Engineer: The target is 3-hydroxybutyryl-CoA dehydratase, with this sequence: MNAKLAFEDLKLEETREAVVVESLTRTQIVQYAAGSGDFNPIHHDETFATKAAGYPSVFAHGMLTMGLTGRLLTDWLGDGVLRSFGVRFVRQVWPGDSLKATGRVTRLEPGAGEGLVEIELVTSNQKGEPVVTGSATAVLPRRG

The starting design is an 82-residue minibinder: MSDIRVTIEFTPLGPDRVTADVRVEDDEDGVLYVALRRAPRRDPADLLRLLVAAAENGTAPGYRPERDPATGRLVLVPDDDD

In silico complex, binder last:
Amino acid sequence: MNAKLAFEDLKLEETREAVVVESLTRTQIVQYAAGSGDFNPIHHDETFATKAAGYPSVFAHGMLTMGLTGRLLTDWLGDGVLRSFGVRFVRQVWPGDSLKATGRVTRLEPGAGEGLVEIELVTSNQKGEPVVTGSATAVLPRRG
Amino acid sequence: MSDIRVTIEFTPLGPDRVTADVRVEDDEDGVLYVALRRAPRRDPADLLRLLVAAAENGTAPGYRPERDPATGRLVLVPDDDD
């Protein structure tokens, strides 16, 4: 566990945000398909996505956008501190989109030696439209 | 777009390992459960990549697939730990 801060360093309603991708490329989506093994043609076959499935273009895997959202948490809180991470995919993410993840501390529960933190998550595109919503819980060490 | 929800529960196993239990809910396809046992501690993006590979292919690099006899869930166990 490599926590980047102590439980006491966080305050209720504190926020953190980061741009997690700028102008997502089709290459990045193909790289995710190869790394994940998710080769659903809606993510990489432009003809299938537009002609057969009726979308404006190919688009990102939901799990790619979940992973990008999760980077906010590890950059903020550190590695190995998460206990739960859950999301809902609420809008497609298209090539060219930029995503900004925002976390808000909604719960702080002190314990003996460590504390539990709950964070509400929203990732939005360049138009301010949410694409992912969710929450996470983490356990952080206490200063004593 | 289908209403898809993903949740991960992390169970720490000492200082540098976790078990990640993943639930994927899809209104059209139902619920999928996958677990990675004794995985190295990683950021969520890397673990999600492995979990997607497990869901699509029934295995992931460096792991062997098993079924938990109590639950029937897919569990990936490191190849070289036993």

How does it sit on the target?

Analyst: Every structure and binding outcome here comes from computation, not measurement. The binder's first strand runs along a target strand, with backbone hydrogen bonds from I4, V6, I8 and F10 to the target's F89, V87, F85 and R83, respectively. Just before that strand, binder M1 rests on target F89, R91 and Q92, and binder D3 forms a salt bridge with target R88. The binder's helix, from P44 to E56, lies across the neighbouring target helices, with L48 against the target's M63 and M66.

Engineer: Does combining R41V, L48V and E56A hurt or help binding?

Analyst: Neither, by prediction, so the starting design stays. In a binder loop, V41 keeps target G80 but loses target M1. On the helix, V48 still reaches target M63 and M66. A56 removes a negative charge near target D38, but also most of the contact there. Small gains and losses may cancel.

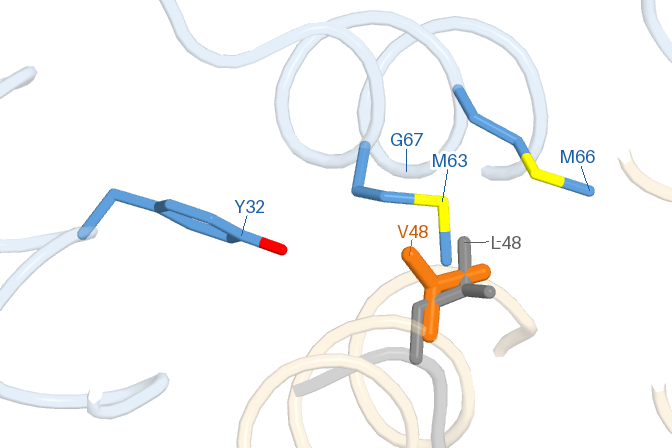
L48V beside target Y32, M63, M66 and G67, with the old side chain gray, the new one orange and target residues blue. These views use one predicted model apiece and draw its polar contacts as dashes; the text counts only contacts that most of the models share.

Engineer: Should I expect A53I to boost binding?

Analyst: No, expect about the same, and it isn't kept. On the binder's helix, A53 makes a backbone hydrogen bond with target S36. Isoleucine lies against that serine instead, apparently an even trade.

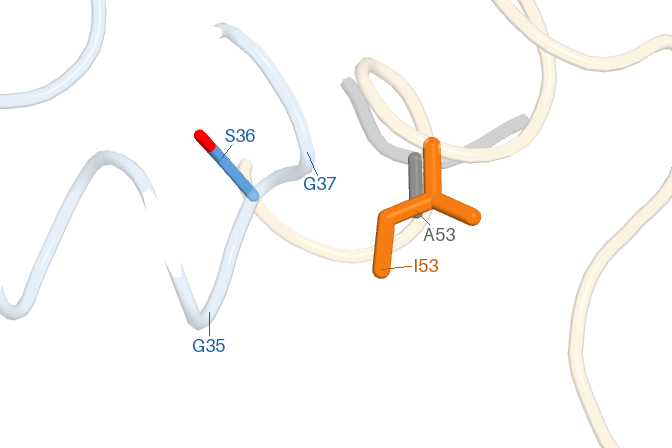
A53I with target G35, S36 and G37.

Engineer: Do M1Q, P12W and A45S make this a weaker binder?

Analyst: Yes, far weaker in the prediction, with no reliable placement on the target. Binder M1 originally meets target F89, R91 and Q92, P12 meets target R83, and A45 meets target G67. Two nonpolar side chains become polar and a compact one becomes bulky, and any of these could be responsible.

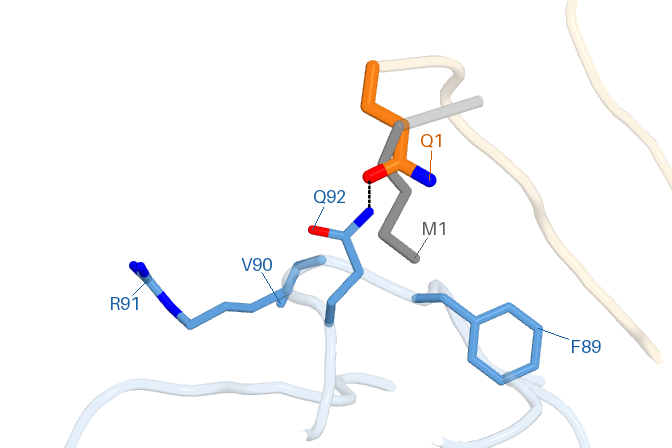
Binder M1Q with target F89, V90, R91 and Q92.

Engineer: What is the impact of F10D, R49K and E56R on binding strength?

Analyst: Predicted strength drops sharply, and the binding arrangement becomes uncertain. The strand's F10 normally covers target L82, R83 and S84, while on the helix R49 meets target Y32, G35 and S36, and E56 sits by target D38. Replacing an aromatic ring with a short acid is a plausible cause, though it isn't isolated.

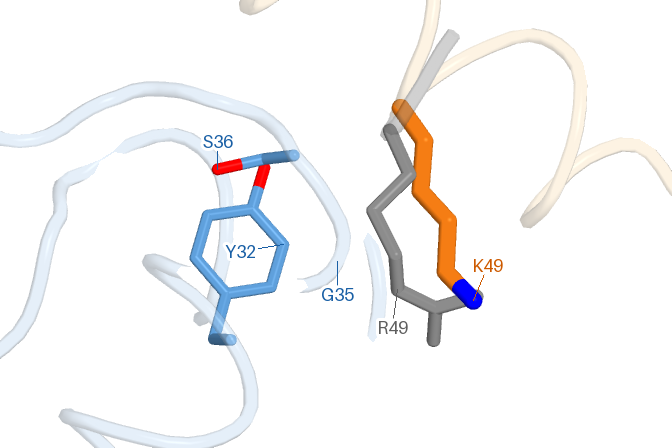
R49K with target Y32, G35 and S36.

Engineer: Could I4A give the binder a tighter hold?

Analyst: No, the modelled hold stays similar, and the starting design remains. Alanine keeps both the backbone hydrogen bond and the contact with target F89, although binder M1 slips off target F89 and Q92. This strand position doesn't seem to need isoleucine's bulk.

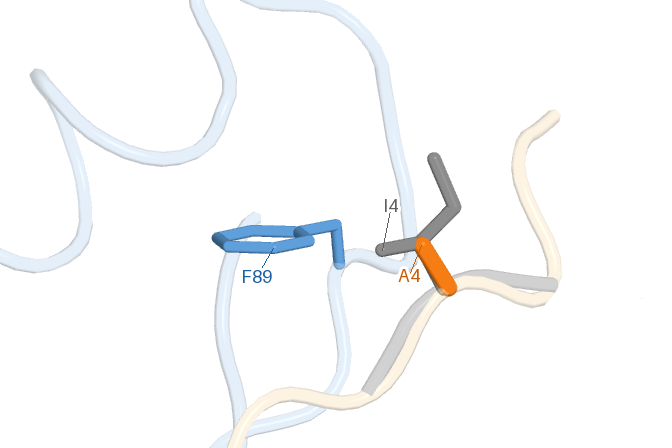
I4A with target F89.

Engineer: Does the mutant with T7R and A45E hold on more tightly?

Analyst: Seemingly yes, as computed, and it becomes the best design so far. On the strand, R7 lies against target G86 just as threonine does. On the helix, A45 touches target G67, whereas E45 reaches target R71 and forms a salt bridge. That pairing of opposite charges is the likelier explanation, though the mutations arrive together.

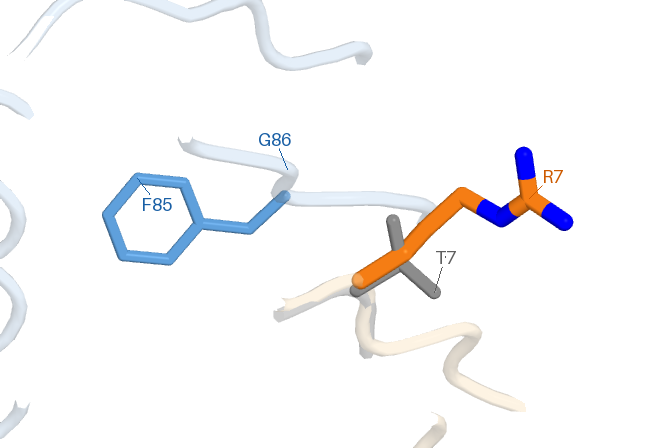
T7R with target F85 and G86.

Engineer: On that design, do M1W and D3E hurt or help?

Analyst: They are predicted to hurt badly, leaving no dependable pose. Beforehand, binder M1 fits against target V90, R91 and Q92, and D3 pairs with target R88. Glutamate keeps the charge but lengthens the reach, and tryptophan is bulkier and stiffer than methionine. Either could spoil this loop's fit.

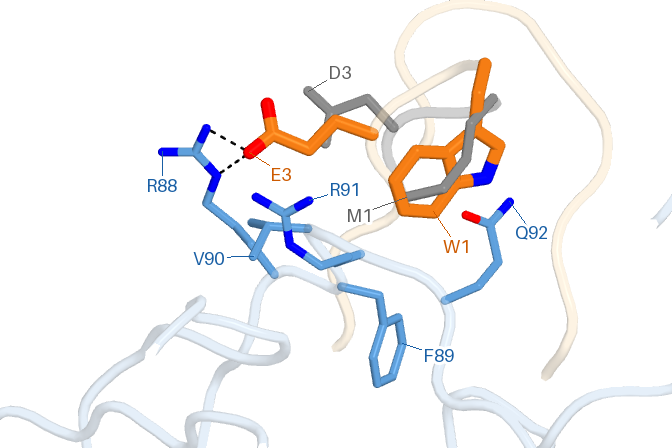
Binder M1W and D3E with target R88, F89, V90, R91 and Q92.

Engineer: Should I expect a boost from M1L, R7V and R42N?

Analyst: No, expect a steep decline, with no clear docking position. Binder R42 only grazes target M1, N2 and D79, and R7 touches target G86. Branched leucine may fit the target's V90 to Q92 loop less well than methionine, but the mutant also sheds two positive charges, so the cause stays open.

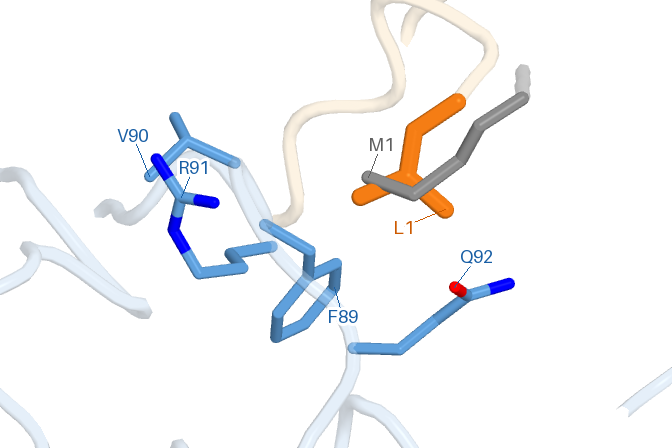
Binder M1L with target F89, V90, R91 and Q92.

Engineer: Does I4E weaken the binder?

Analyst: Yes, it is predicted to be much weaker and can't be placed reliably. I4 lies against target F89 and bonds to its backbone. Since alanine is tolerated in the starting design, lost bulk is an unlikely explanation. More probably, a charged group is costly beside that aromatic ring and unsettles the strand pairing.

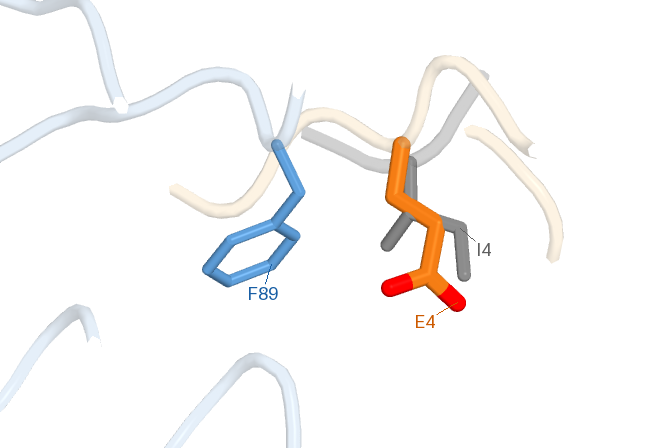
I4E with target F89.

Engineer: How does R7M affect binding strength?

Analyst: Computed strength is essentially unaffected, so R7 stays. Methionine touches target G86, as arginine and threonine do. A positive charge seems unnecessary at this strand position, which supports E45 as the source of the earlier gain.

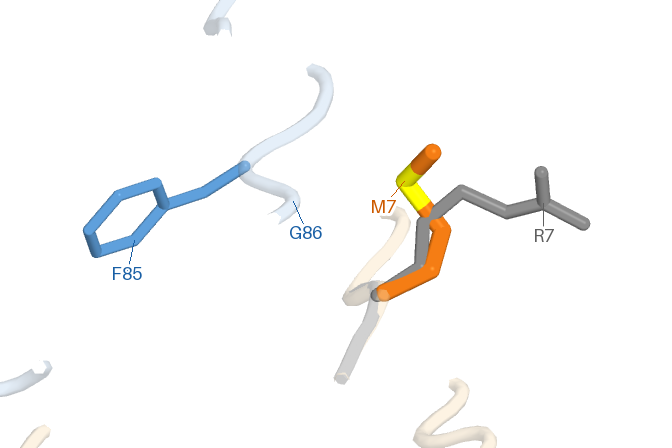
R7M with target F85 and G86.

Engineer: Could V6W and F10K tighten the hold?

Analyst: No, the predicted hold is far looser, with no settled pose. Binder V6 nestles among target M63, M66 and F89, where tryptophan may be too large. Lysine at binder position 10 removes the ring that covers target L82 to S84. Both alter the paired strand, and their effects can't be separated.

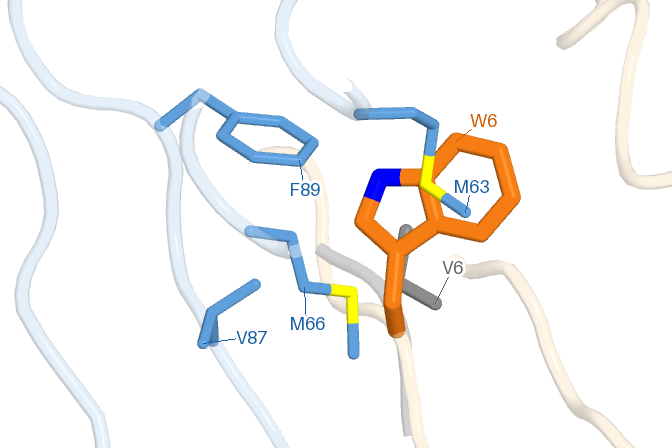
V6W with target M63, M66, V87 and F89.

Engineer: Does the R41W mutant grip the target more tightly?

Analyst: Seemingly yes, in the prediction, and it is now the best design so far. In this binder loop, arginine hydrogen-bonds to the backbone of target G80. Tryptophan instead spreads over target D79, G80 and L82, and binder R49 picks up contact with target Y32. A broad ring probably buries enough surface to outweigh the lost bond.

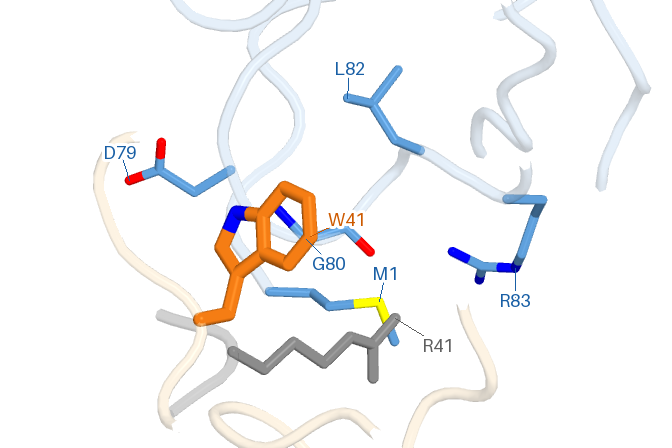
R41W with target M1, D79, G80, L82 and R83.

Engineer: Tell me whether adding E9R, D29T and P44V hurts or helps.

Analyst: It helps predicted binding, and all three carry forward. At the start of the binder's helix, P44 touches target G70 and T74. Valine keeps G70 and reaches the hydrophobic target residues L82 and F85, while binder W41 gives up L82. That new packing may explain the gain. Binder position 9 only skims target R83 and S84, and position 29 has no lasting contact, but removing their negative charges could also matter.

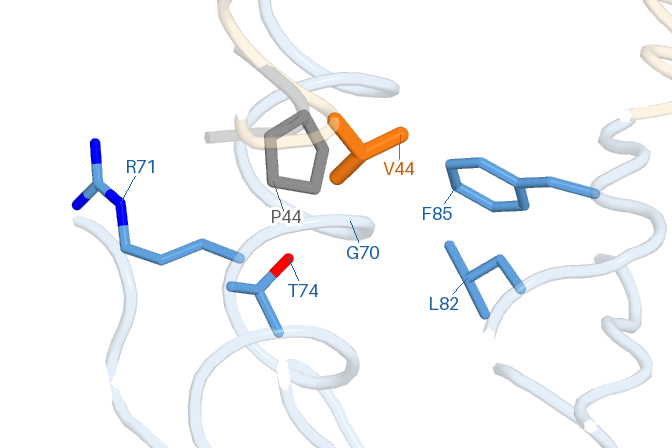
P44V with target G70, R71, T74, L82 and F85.

Engineer: Should I expect S2A, R9I and F10R to boost binding?

Analyst: No, expect a large decline and no trustworthy pose. Binder S2 and R9 hardly contact the target, whereas F10 lies along target L82, R83 and S84. Aspartate, lysine and now arginine in its place all accompany large losses. That suggests the ring matters, although each comes with other mutations.

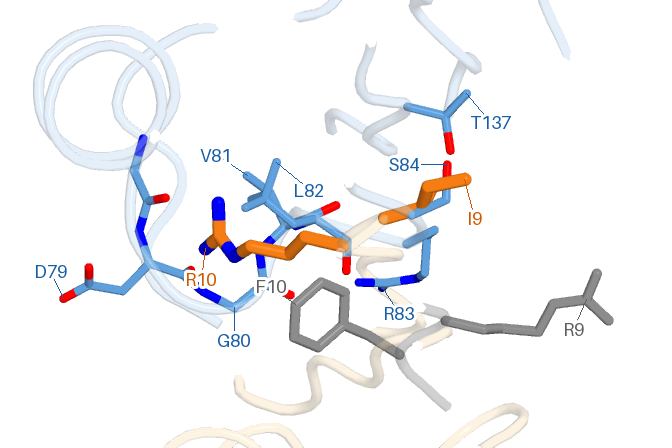
F10R and R9I, laid onto the earlier design's pose, with target G78, D79, G80, V81, L82, R83, S84 and T137.

Engineer: Do D3T and R49H make it a weaker binder?

Analyst: Yes, far weaker as modelled. T3 loses the salt bridge to target R88, and H49 keeps target Y32 and S36 but not G35. Binder M1 also leaves target F89 and R91, binder P15 loses its backbone bond to target M1, and binder E45 comes near the like-charged target D79. The salt bridge may help pin down the binder's opening loop, but histidine could share the blame.

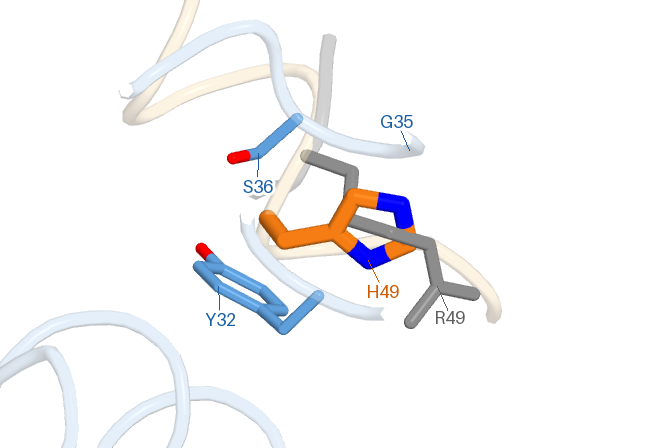
R49H with target Y32, G35 and S36.

Engineer: Identify the impact of V6A and E56L on binding strength.

Analyst: Predicted strength decreases greatly. A6 retains valine's contacts with target M63, M66 and F89 and its backbone bond to V87. L56 still touches target D38, without the repulsion. The contacts don't explain the loss, though alanine may fill the hydrophobic patch less completely.

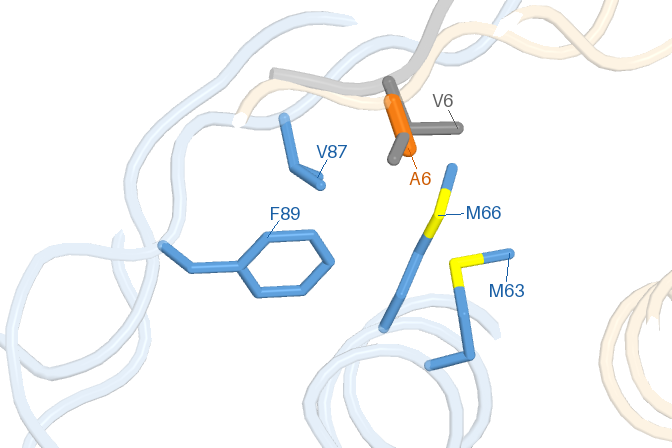
V6A with target M63, M66, V87 and F89.

Engineer: Could R5P and L48I give a tighter hold?

Analyst: No, a much looser one is predicted, and the binder's position becomes unclear. Binder R5 lies against target R88 despite their like charges, and L48 against target M66. Proline lacks a backbone NH and could distort the strand between two residues that bond to the target. Isoleucine also suits a helix less well than leucine, so both may contribute.

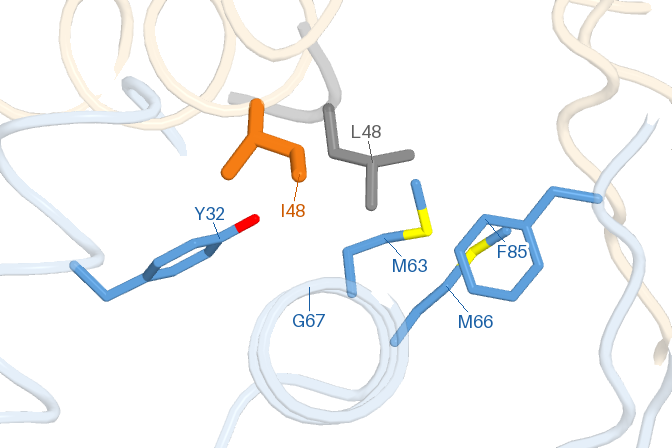
L48I, laid onto the earlier design's pose, with target Y32, M63, M66, G67 and F85.

Engineer: Does the mutant with R5I, I8Y and N57T hold on more tightly?

Analyst: Seemingly not; its computed grip loosens a great deal. I5 removes the repulsion with target R88, Y8 adds packing against target F85 while keeping M66, and binder position 57 stays peripheral. However, the whole binder shifts, and its M1 loses target F89, V90 and R91. The larger tyrosine may gain its local contact by displacing others.

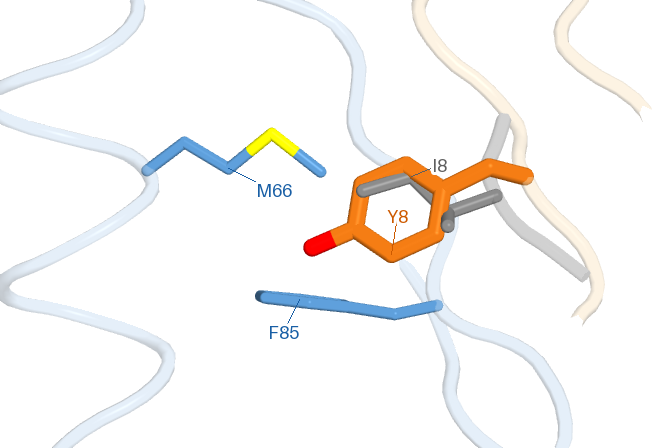
I8Y with target M66 and F85.

Engineer: Do M1F, V6L and R9K hurt or help?

Analyst: They hurt predicted binding severely. F1 keeps methionine's contacts with target F89 through Q92, and K9 remains marginal. L6 keeps target M63 and M66 and the backbone bond to V87 but loses F89, while binder R49 loses target S36. Leucine's shape may suit this patch less well than valine's, though it isn't tested alone.

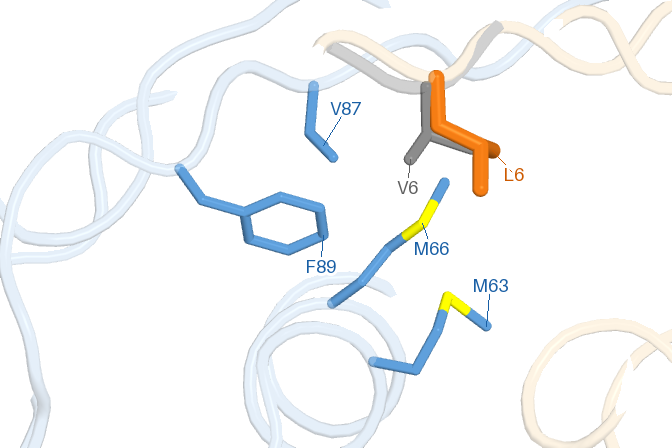
V6L with target M63, M66, V87 and F89.

Engineer: Which design comes out best overall?

Analyst: The one carrying T7R, E9R, D29T, R41W, P44V and A45E. It is predicted to bind far better than the start, with a confidently modelled interface: MSDIRVRIRFTPLGPDRVTADVRVEDDETGVLYVALRRAPWRDVEDLLRLLVAAAENGTAPGYRPERDPATGRLVLVPDDDD

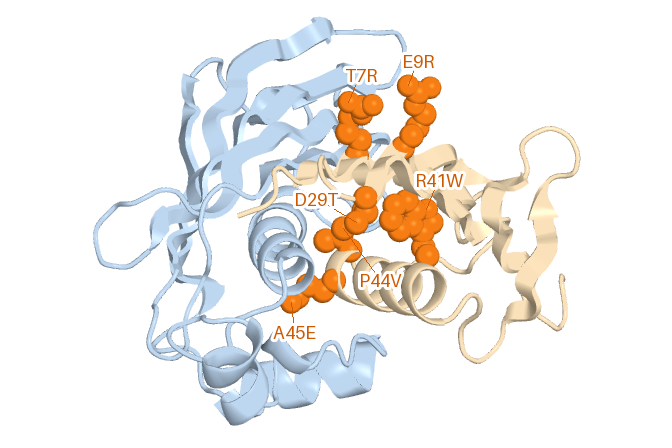
The whole final complex, with the target pale blue, the binder pale orange and side chains that differ from the start as orange spheres.

Engineer: What does this target want from a binder?

Analyst: The predictions favor a strand that pairs with target R83 to F89 through binder positions 4, 6, 8 and 10, each with a nonpolar side chain: isoleucine or alanine at 4, valine at 6, isoleucine at 8 and phenylalanine at 10. Position 7 is more permissive. Ahead of the strand, they favor keeping binder M1 against the target's loop and D3 paired with target R88.

Beside the strand, they favor tryptophan at binder position 41 over target G80, valine at 44 against target L82 and F85, and glutamate at 45 facing target R71. Further along the helix, the best design keeps L48 on target M66 and R49 by target Y32.

They argue against a negative charge at binder position 4. Less certainly, because the mutations come in groups, they also disfavor charge at 10, proline at 5, resizing 6, enlarging 8, and replacing the binder's M1 or D3. No mutant that removes the like charges at binder R5 or E56 shows a predicted gain, so preserving the strand's fit appears to be the higher priority.